# Substitutions in a nanobody against a Riesia pyrophosphokinase

A tryptophan on a loop stood out at this site, which also included a cluster of acidic side chains and several arginines. The target was 2-amino-4-hydroxy-6-hydroxymethyldihydropteridine pyrophosphokinase from Riesia, and the binder was a 118-residue nanobody. All structures and binding outcomes here were predictions, with no laboratory measurements behind them.

Target sequence: MKKLQIAYISVGSNLNNPIYQADRSIISMRNIPDTDLISVSSYYRTKPIGNSNQPDYLNAVVSIKTQLSPKVLLSYIQKIEFKQGRTRTKEKWTSRTLDLDILLYGNMMVKEKNLVIPHPELKNRYFLLYMIYKEDPNLIFPDGQSILDMMNKCQKVSFSVLKKNPL

Starting nanobody: QVQLVESGGGLVQAGGSLRLSCAASGSILTLRLMGWYRQAPGKERELVAAIYTVIGITYYADSVKGRFTISRDNAKNTVYLQMNSLKPEDTAVYYCAAIPSLGHERYWGQGTQVTVSS

Structure prediction before any mutation:
């Protein structure tokens, strides 16, 4: 009998109507087999990281309960990302239309080529930590650190609400 | 940071083949997507082919479908572009690109020239 695990998925978009892209991705994630969507954070506007002249990003976090292994889960979310990126002009087929990434998967540590859990950039993304904190203030990382400890060590950045969600 | 090193470009007659390679190195462990863009003189850079590094799903521009094949070696974070049945219209600088997971920017190589003579 496969064990259910709680996973946190980041949602990012800064092209092609980001609210629409995020909404579509959530509908698609509800259809992932052996998986139930638990919650969707509000959508937040964040500034692009680094020196880029990109539009502001929509960022959100989705929590799911799944029987899928981390690699199989990643395959489903990358297929969603690919399909949504593919429906644009040739110039717009990029990951910036929709970015989906696994942030956490149960209490597991995974270190495979191009699949690392907890996501190695999570500790550097204050807004992702904040959204996870709002969903589970008592979350403990696999190394024993609390989500609040992680947030306090992270450089704070400004962000604002784009869309409030009921959950 | 990600550093991309391309190789395999050159001069080839129409109908010929070339194989480009691109190795990614650096401190980034979670590359999501790698691919190839090209830019002909006076034209905008266009996506040619891309591959998801974990699941291996591929994309090809219509102009290269059936002629070009992208593949990967995940052990080395290396992607290849096998270019068959080359046409003069394929003449361009070919740029490797990589997109890290949770990344906001594409990383670019310096490009490698492909010239197809008639």

Numbering runs sequentially along each chain, rather than by an antibody scheme. Each candidate was built from the running best and compared with it.

## Arg32Asp

Arg32Asp, in the binder's CDR1, was predicted to diminish binding greatly. The arginine had formed salt bridges with the target's acidic cluster of Glu81, Asp99 and Asp101. With aspartate, the nanobody could not be placed reliably, probably because attraction had become repulsion. The starting design remained the running best.

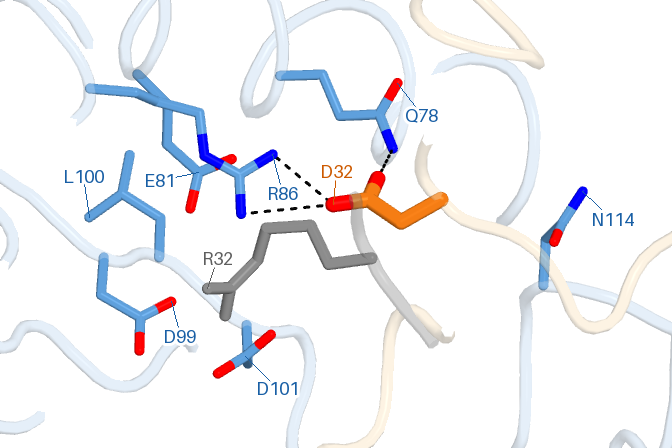
Arg32Asp, with the old side chain gray, the new one orange, and target residues including Glu81, Asp99 and Asp101 blue. Throughout, dashed lines are the polar contacts of just the one model drawn; only those that persist from model to model count as bonds in the text.

## Arg32Glu

The predicted effect of Arg32Glu was strongly negative, and again no dependable binding geometry emerged. Glutamate reaches farther than aspartate but carries the same charge, suggesting that charge was the problem. Arginine stayed.

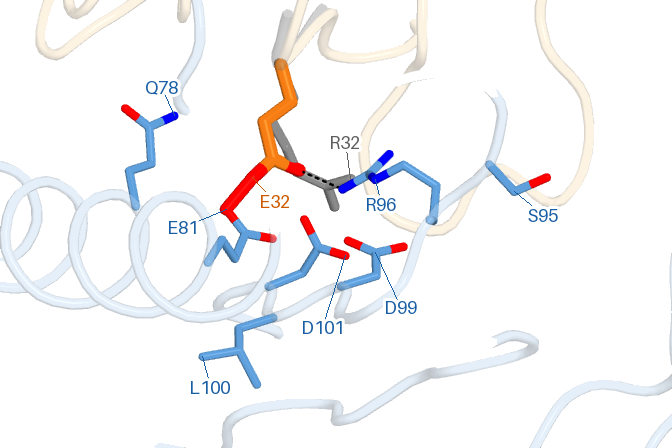
Arg32Glu beside target Glu81, Asp99 and Asp101.

## Arg106Tyr

Arg106Tyr, in CDR3, was predicted to boost binding. The binder's arginine had sat near the similarly charged target Arg96. Tyrosine instead lay against target Trp93 and Thr94 and hydrogen-bonded to the Trp93 backbone, although binder Leu47 and Ala50 lost contact with that tryptophan. Relief of repulsion and new packing may both have helped. This candidate became the running best.

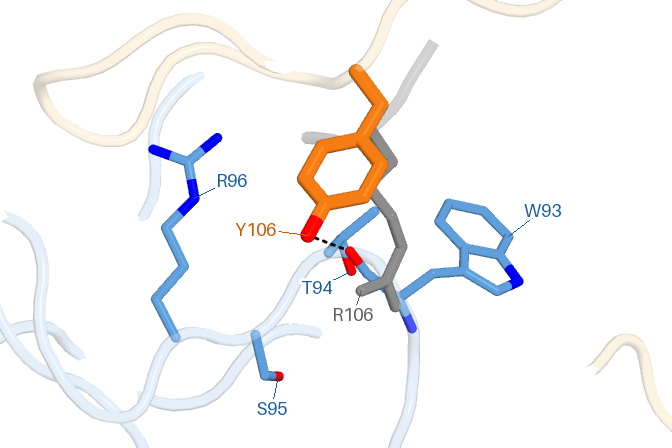
Arg106Tyr with target Trp93, Thr94 and Arg96.

## Gly103Thr

With Gly103Thr in CDR3, predicted binding was sharply reduced. The glycine backbone had hydrogen-bonded to target Asp99, whereas threonine found no consistent partner. A side chain that branches close to the backbone may have disturbed the loop's shape. Glycine was retained.

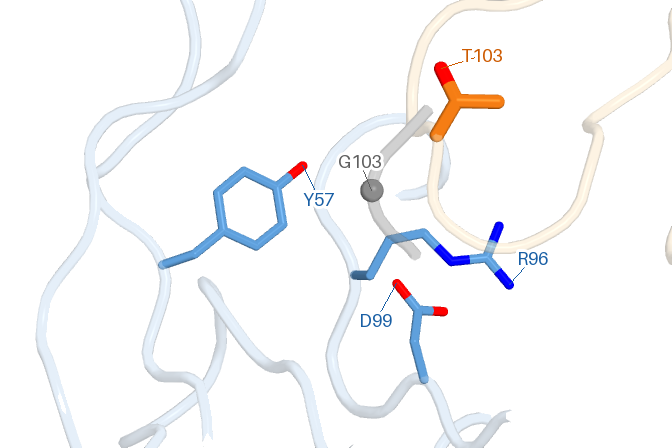
Gly103Thr near target Tyr57, Arg96 and Asp99.

## Leu33Lys

The candidate carrying Leu33Lys in CDR1 was predicted to bind more tightly. Leucine had made no persistent target contact in the running best, while lysine formed a salt bridge with target Glu81. Neighbouring binder Arg32 gave up Glu81 and gained a bridge to target Asp101, so the positive side chains appeared to share out the acidic cluster. The running best now carried Leu33Lys + Arg106Tyr.

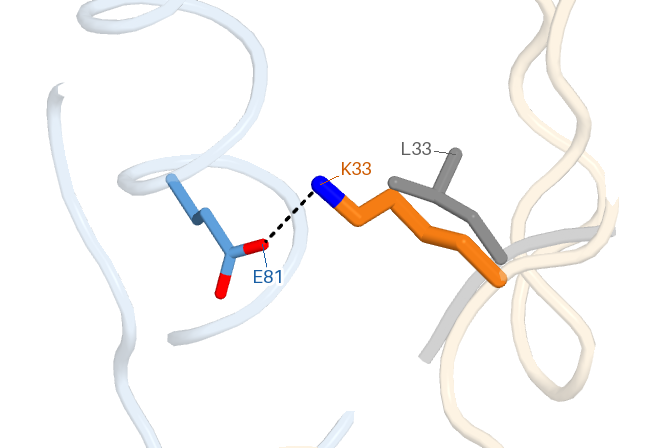
Leu33Lys and target Glu81.

## Leu102Phe

Leu102Phe, in CDR3, was predicted to be highly deleterious. Leucine had nestled against target Leu103, His119 and Leu128, with its backbone hydrogen-bonded to target Asp99 and Arg125. Phenylalanine kept that packing and also reached target Ser10 and Glu121, but lost the backbone bonds. The bulkier ring probably displaced the loop, and the substitution was dropped.

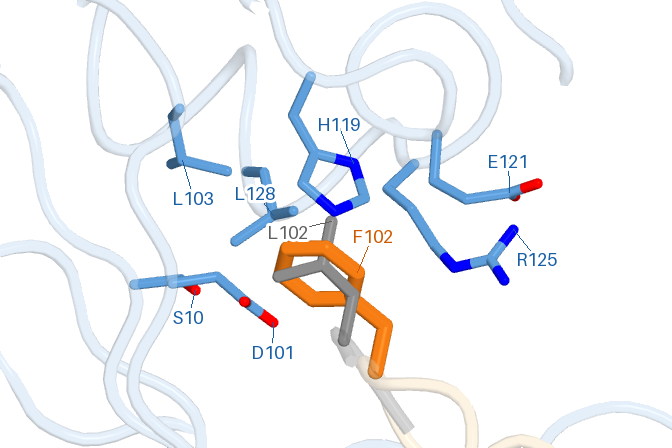
Leu102Phe among target Ser10, Leu103, His119, Arg125 and Leu128.

## Gly103Arg

Gly103Arg had a large negative predicted effect. The backbone hydrogen bond moved from target Asp99 to Arg96, and the new side chain formed a salt bridge with target Glu121 while approaching the positive target Arg125. Crowding and repulsion plausibly outweighed the bridge. The running best stood.

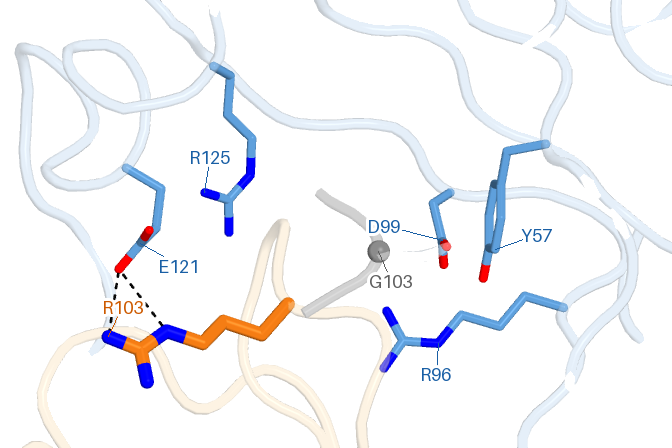
Gly103Arg with target Arg96, Asp99, Glu121 and Arg125.

## Gly103Ser

The Gly103Ser candidate was predicted to bind more weakly and was set aside. Its backbone also bonded to target Arg96 in place of Asp99. Serine cost less than threonine or arginine, consistent with a position that had little room for a side chain or relied on glycine's backbone freedom.

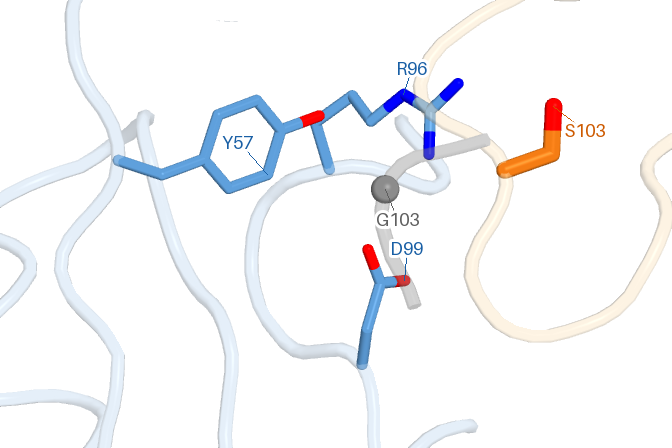
Gly103Ser beside target Tyr57, Arg96 and Asp99.

## Leu102Met

Leu102Met was predicted to diminish binding severely. Methionine preserved the packing against target Leu103, His119 and Leu128, but its backbone bonded to target Asp101 rather than Asp99 and Arg125. Since both a flexible chain and an aromatic ring fared poorly, leucine's shape seemed to matter beyond its hydrophobicity. Leucine was kept.

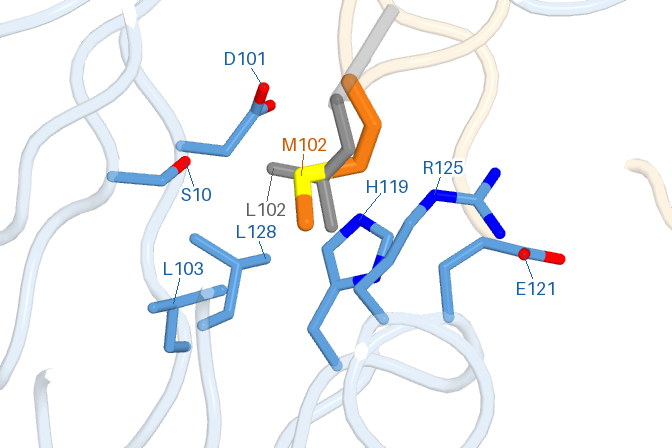
Leu102Met among target Asp101, Leu103, His119 and Leu128.

## Tyr106Phe

Predicted binding was essentially unchanged by Tyr106Phe. In the running best, tyrosine rested against target Thr94 and Arg96, while phenylalanine touched Trp93 and Arg96. The hydroxyl therefore appeared dispensable, but with no clear gain, tyrosine stayed.

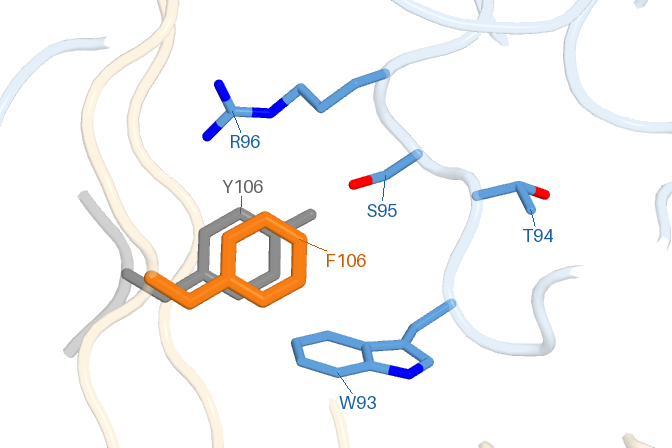
Tyr106Phe near target Trp93, Thr94 and Arg96.

## Tyr106Met

Tyr106Met was predicted to be neutral and was not carried forward. Methionine lay against target Trp93 and Thr94 instead of Thr94 and Arg96. Tyrosine, phenylalanine and methionine all served similarly, suggesting that the earlier gain came from replacing a positive charge with a sizeable uncharged group, aromatic or not.

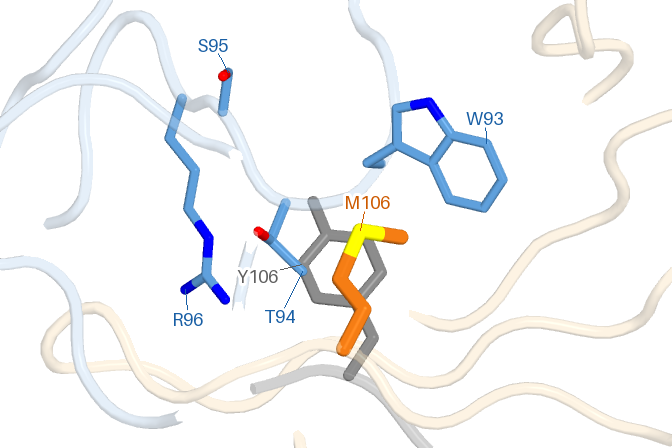
Tyr106Met alongside target Trp93, Thr94 and Arg96.

## Pro100Thr

For Pro100Thr in CDR3, the predicted effect was negative. Proline's backbone had accepted a hydrogen bond from target Arg96, but threonine held no lasting contact, and binder Leu102 lost its backbone bond to target Asp99. Proline's rigid ring may have helped organize the loop, and it remained in the running best.

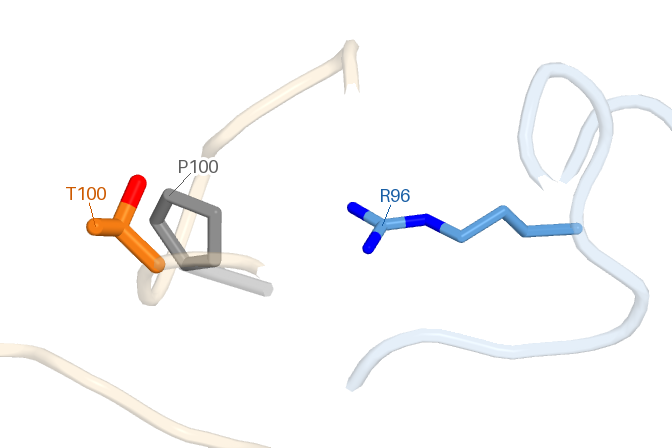
Pro100Thr and target Arg96.

## Thr53Asn

Thr53Asn, in CDR2, left predicted binding about the same. Both small polar side chains leaned on target Asn114, so the exchange apparently mattered little. Threonine was retained.

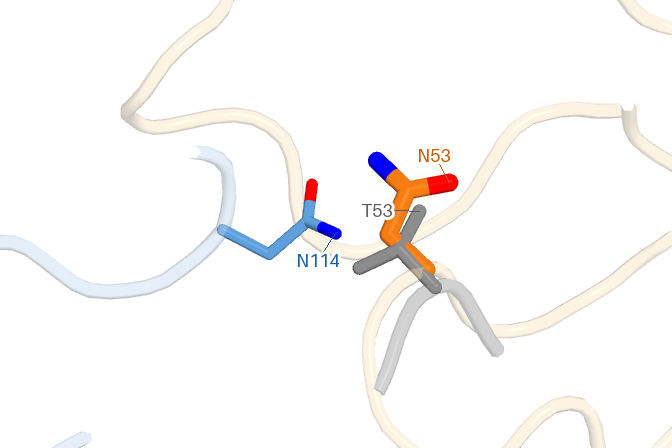
Thr53Asn beside target Asn114.

## Arg32Lys

Arg32Lys was predicted to be beneficial. Arginine had touched target Leu74, formed a salt bridge with Asp101 and hydrogen-bonded to the Asn114 backbone. Lysine bridged target Glu81, Asp99 and Asp101 and bonded to the backbone of target Leu100. Unlike the acidic substitutions, it preserved the positive charge, and its compact ammonium group may have fitted the cluster better with binder Lys33 alongside. It joined the running best.

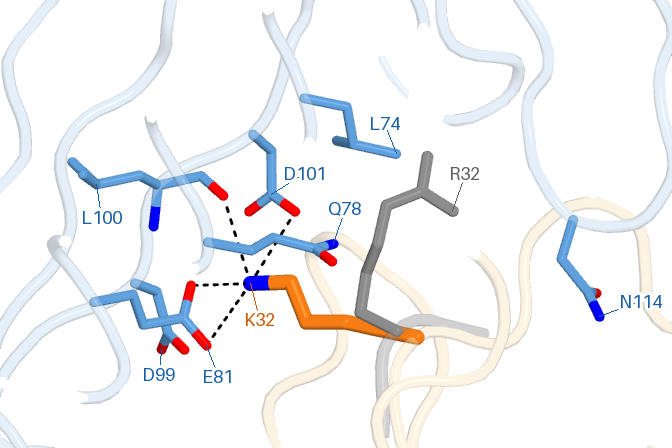
Arg32Lys with target Glu81, Asp99, Leu100, Asp101 and Asn114.

## Tyr52Gln

With Tyr52Gln in CDR2, the nanobody was predicted to bind much more weakly. Tyrosine had lain against Gln78, Glu81 and Phe82 on a target helix and hydrogen-bonded to Glu81. Glutamine kept only the Gln78 contact, probably because it lacked the ring's broad surface and reach. The substitution was discarded.

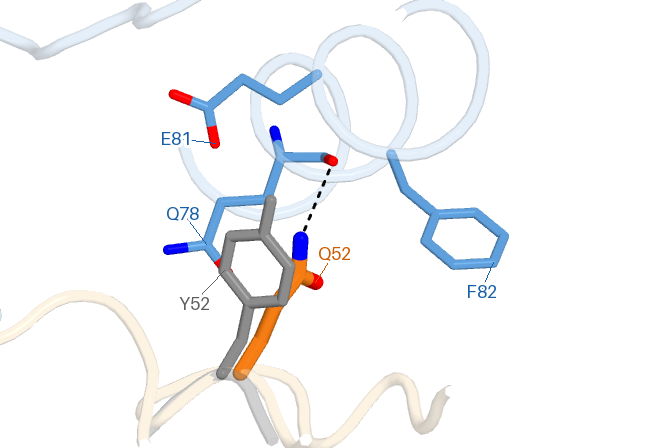
Tyr52Gln near target Gln78, Glu81 and Phe82.

## Arg32Lys + Leu33Lys + Arg106Tyr

The best design overall carried these three substitutions and was predicted to bind far more tightly than the starting nanobody, with a confidently modelled interface.

Final sequence: QVQLVESGGGLVQAGGSLRLSCAASGSILTLKKMGWYRQAPGKERELVAAIYTVIGITYYADSVKGRFTISRDNAKNTVYLQMNSLKPEDTAVYYCAAIPSLGHEYYWGQGTQVTVSS

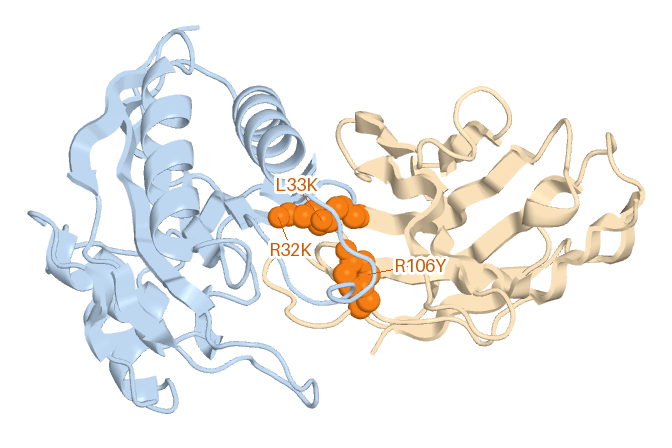
The whole final complex, with the target pale blue, the binder pale orange, and the Arg32Lys, Leu33Lys and Arg106Tyr side chains as orange spheres.

## What this target wanted from a binder

The predictions favored positive charge at binder positions 32 and 33, facing the target's cluster of Glu81, Asp99 and Asp101. Lysine at both was the best combination tried. At binder position 106, near target Trp93 and Arg96, they favored an uncharged packing residue, with tyrosine, phenylalanine and methionine about equal.

They also favored keeping binder Tyr52 against the target helix, and the CDR3 residues Pro100, Leu102 and Gly103, which appeared to position that loop for backbone hydrogen bonds. Binder position 53 accepted either threonine or asparagine. Binder Ser101 and His104 also made hydrogen bonds and packing contacts in the final model, but their importance went untested.

The choices to avoid, according to these predictions, were an acid at binder position 32, arginine at 106, glutamine at 52, threonine at 100, phenylalanine or methionine at 102, and even a side chain as small as serine's at 103.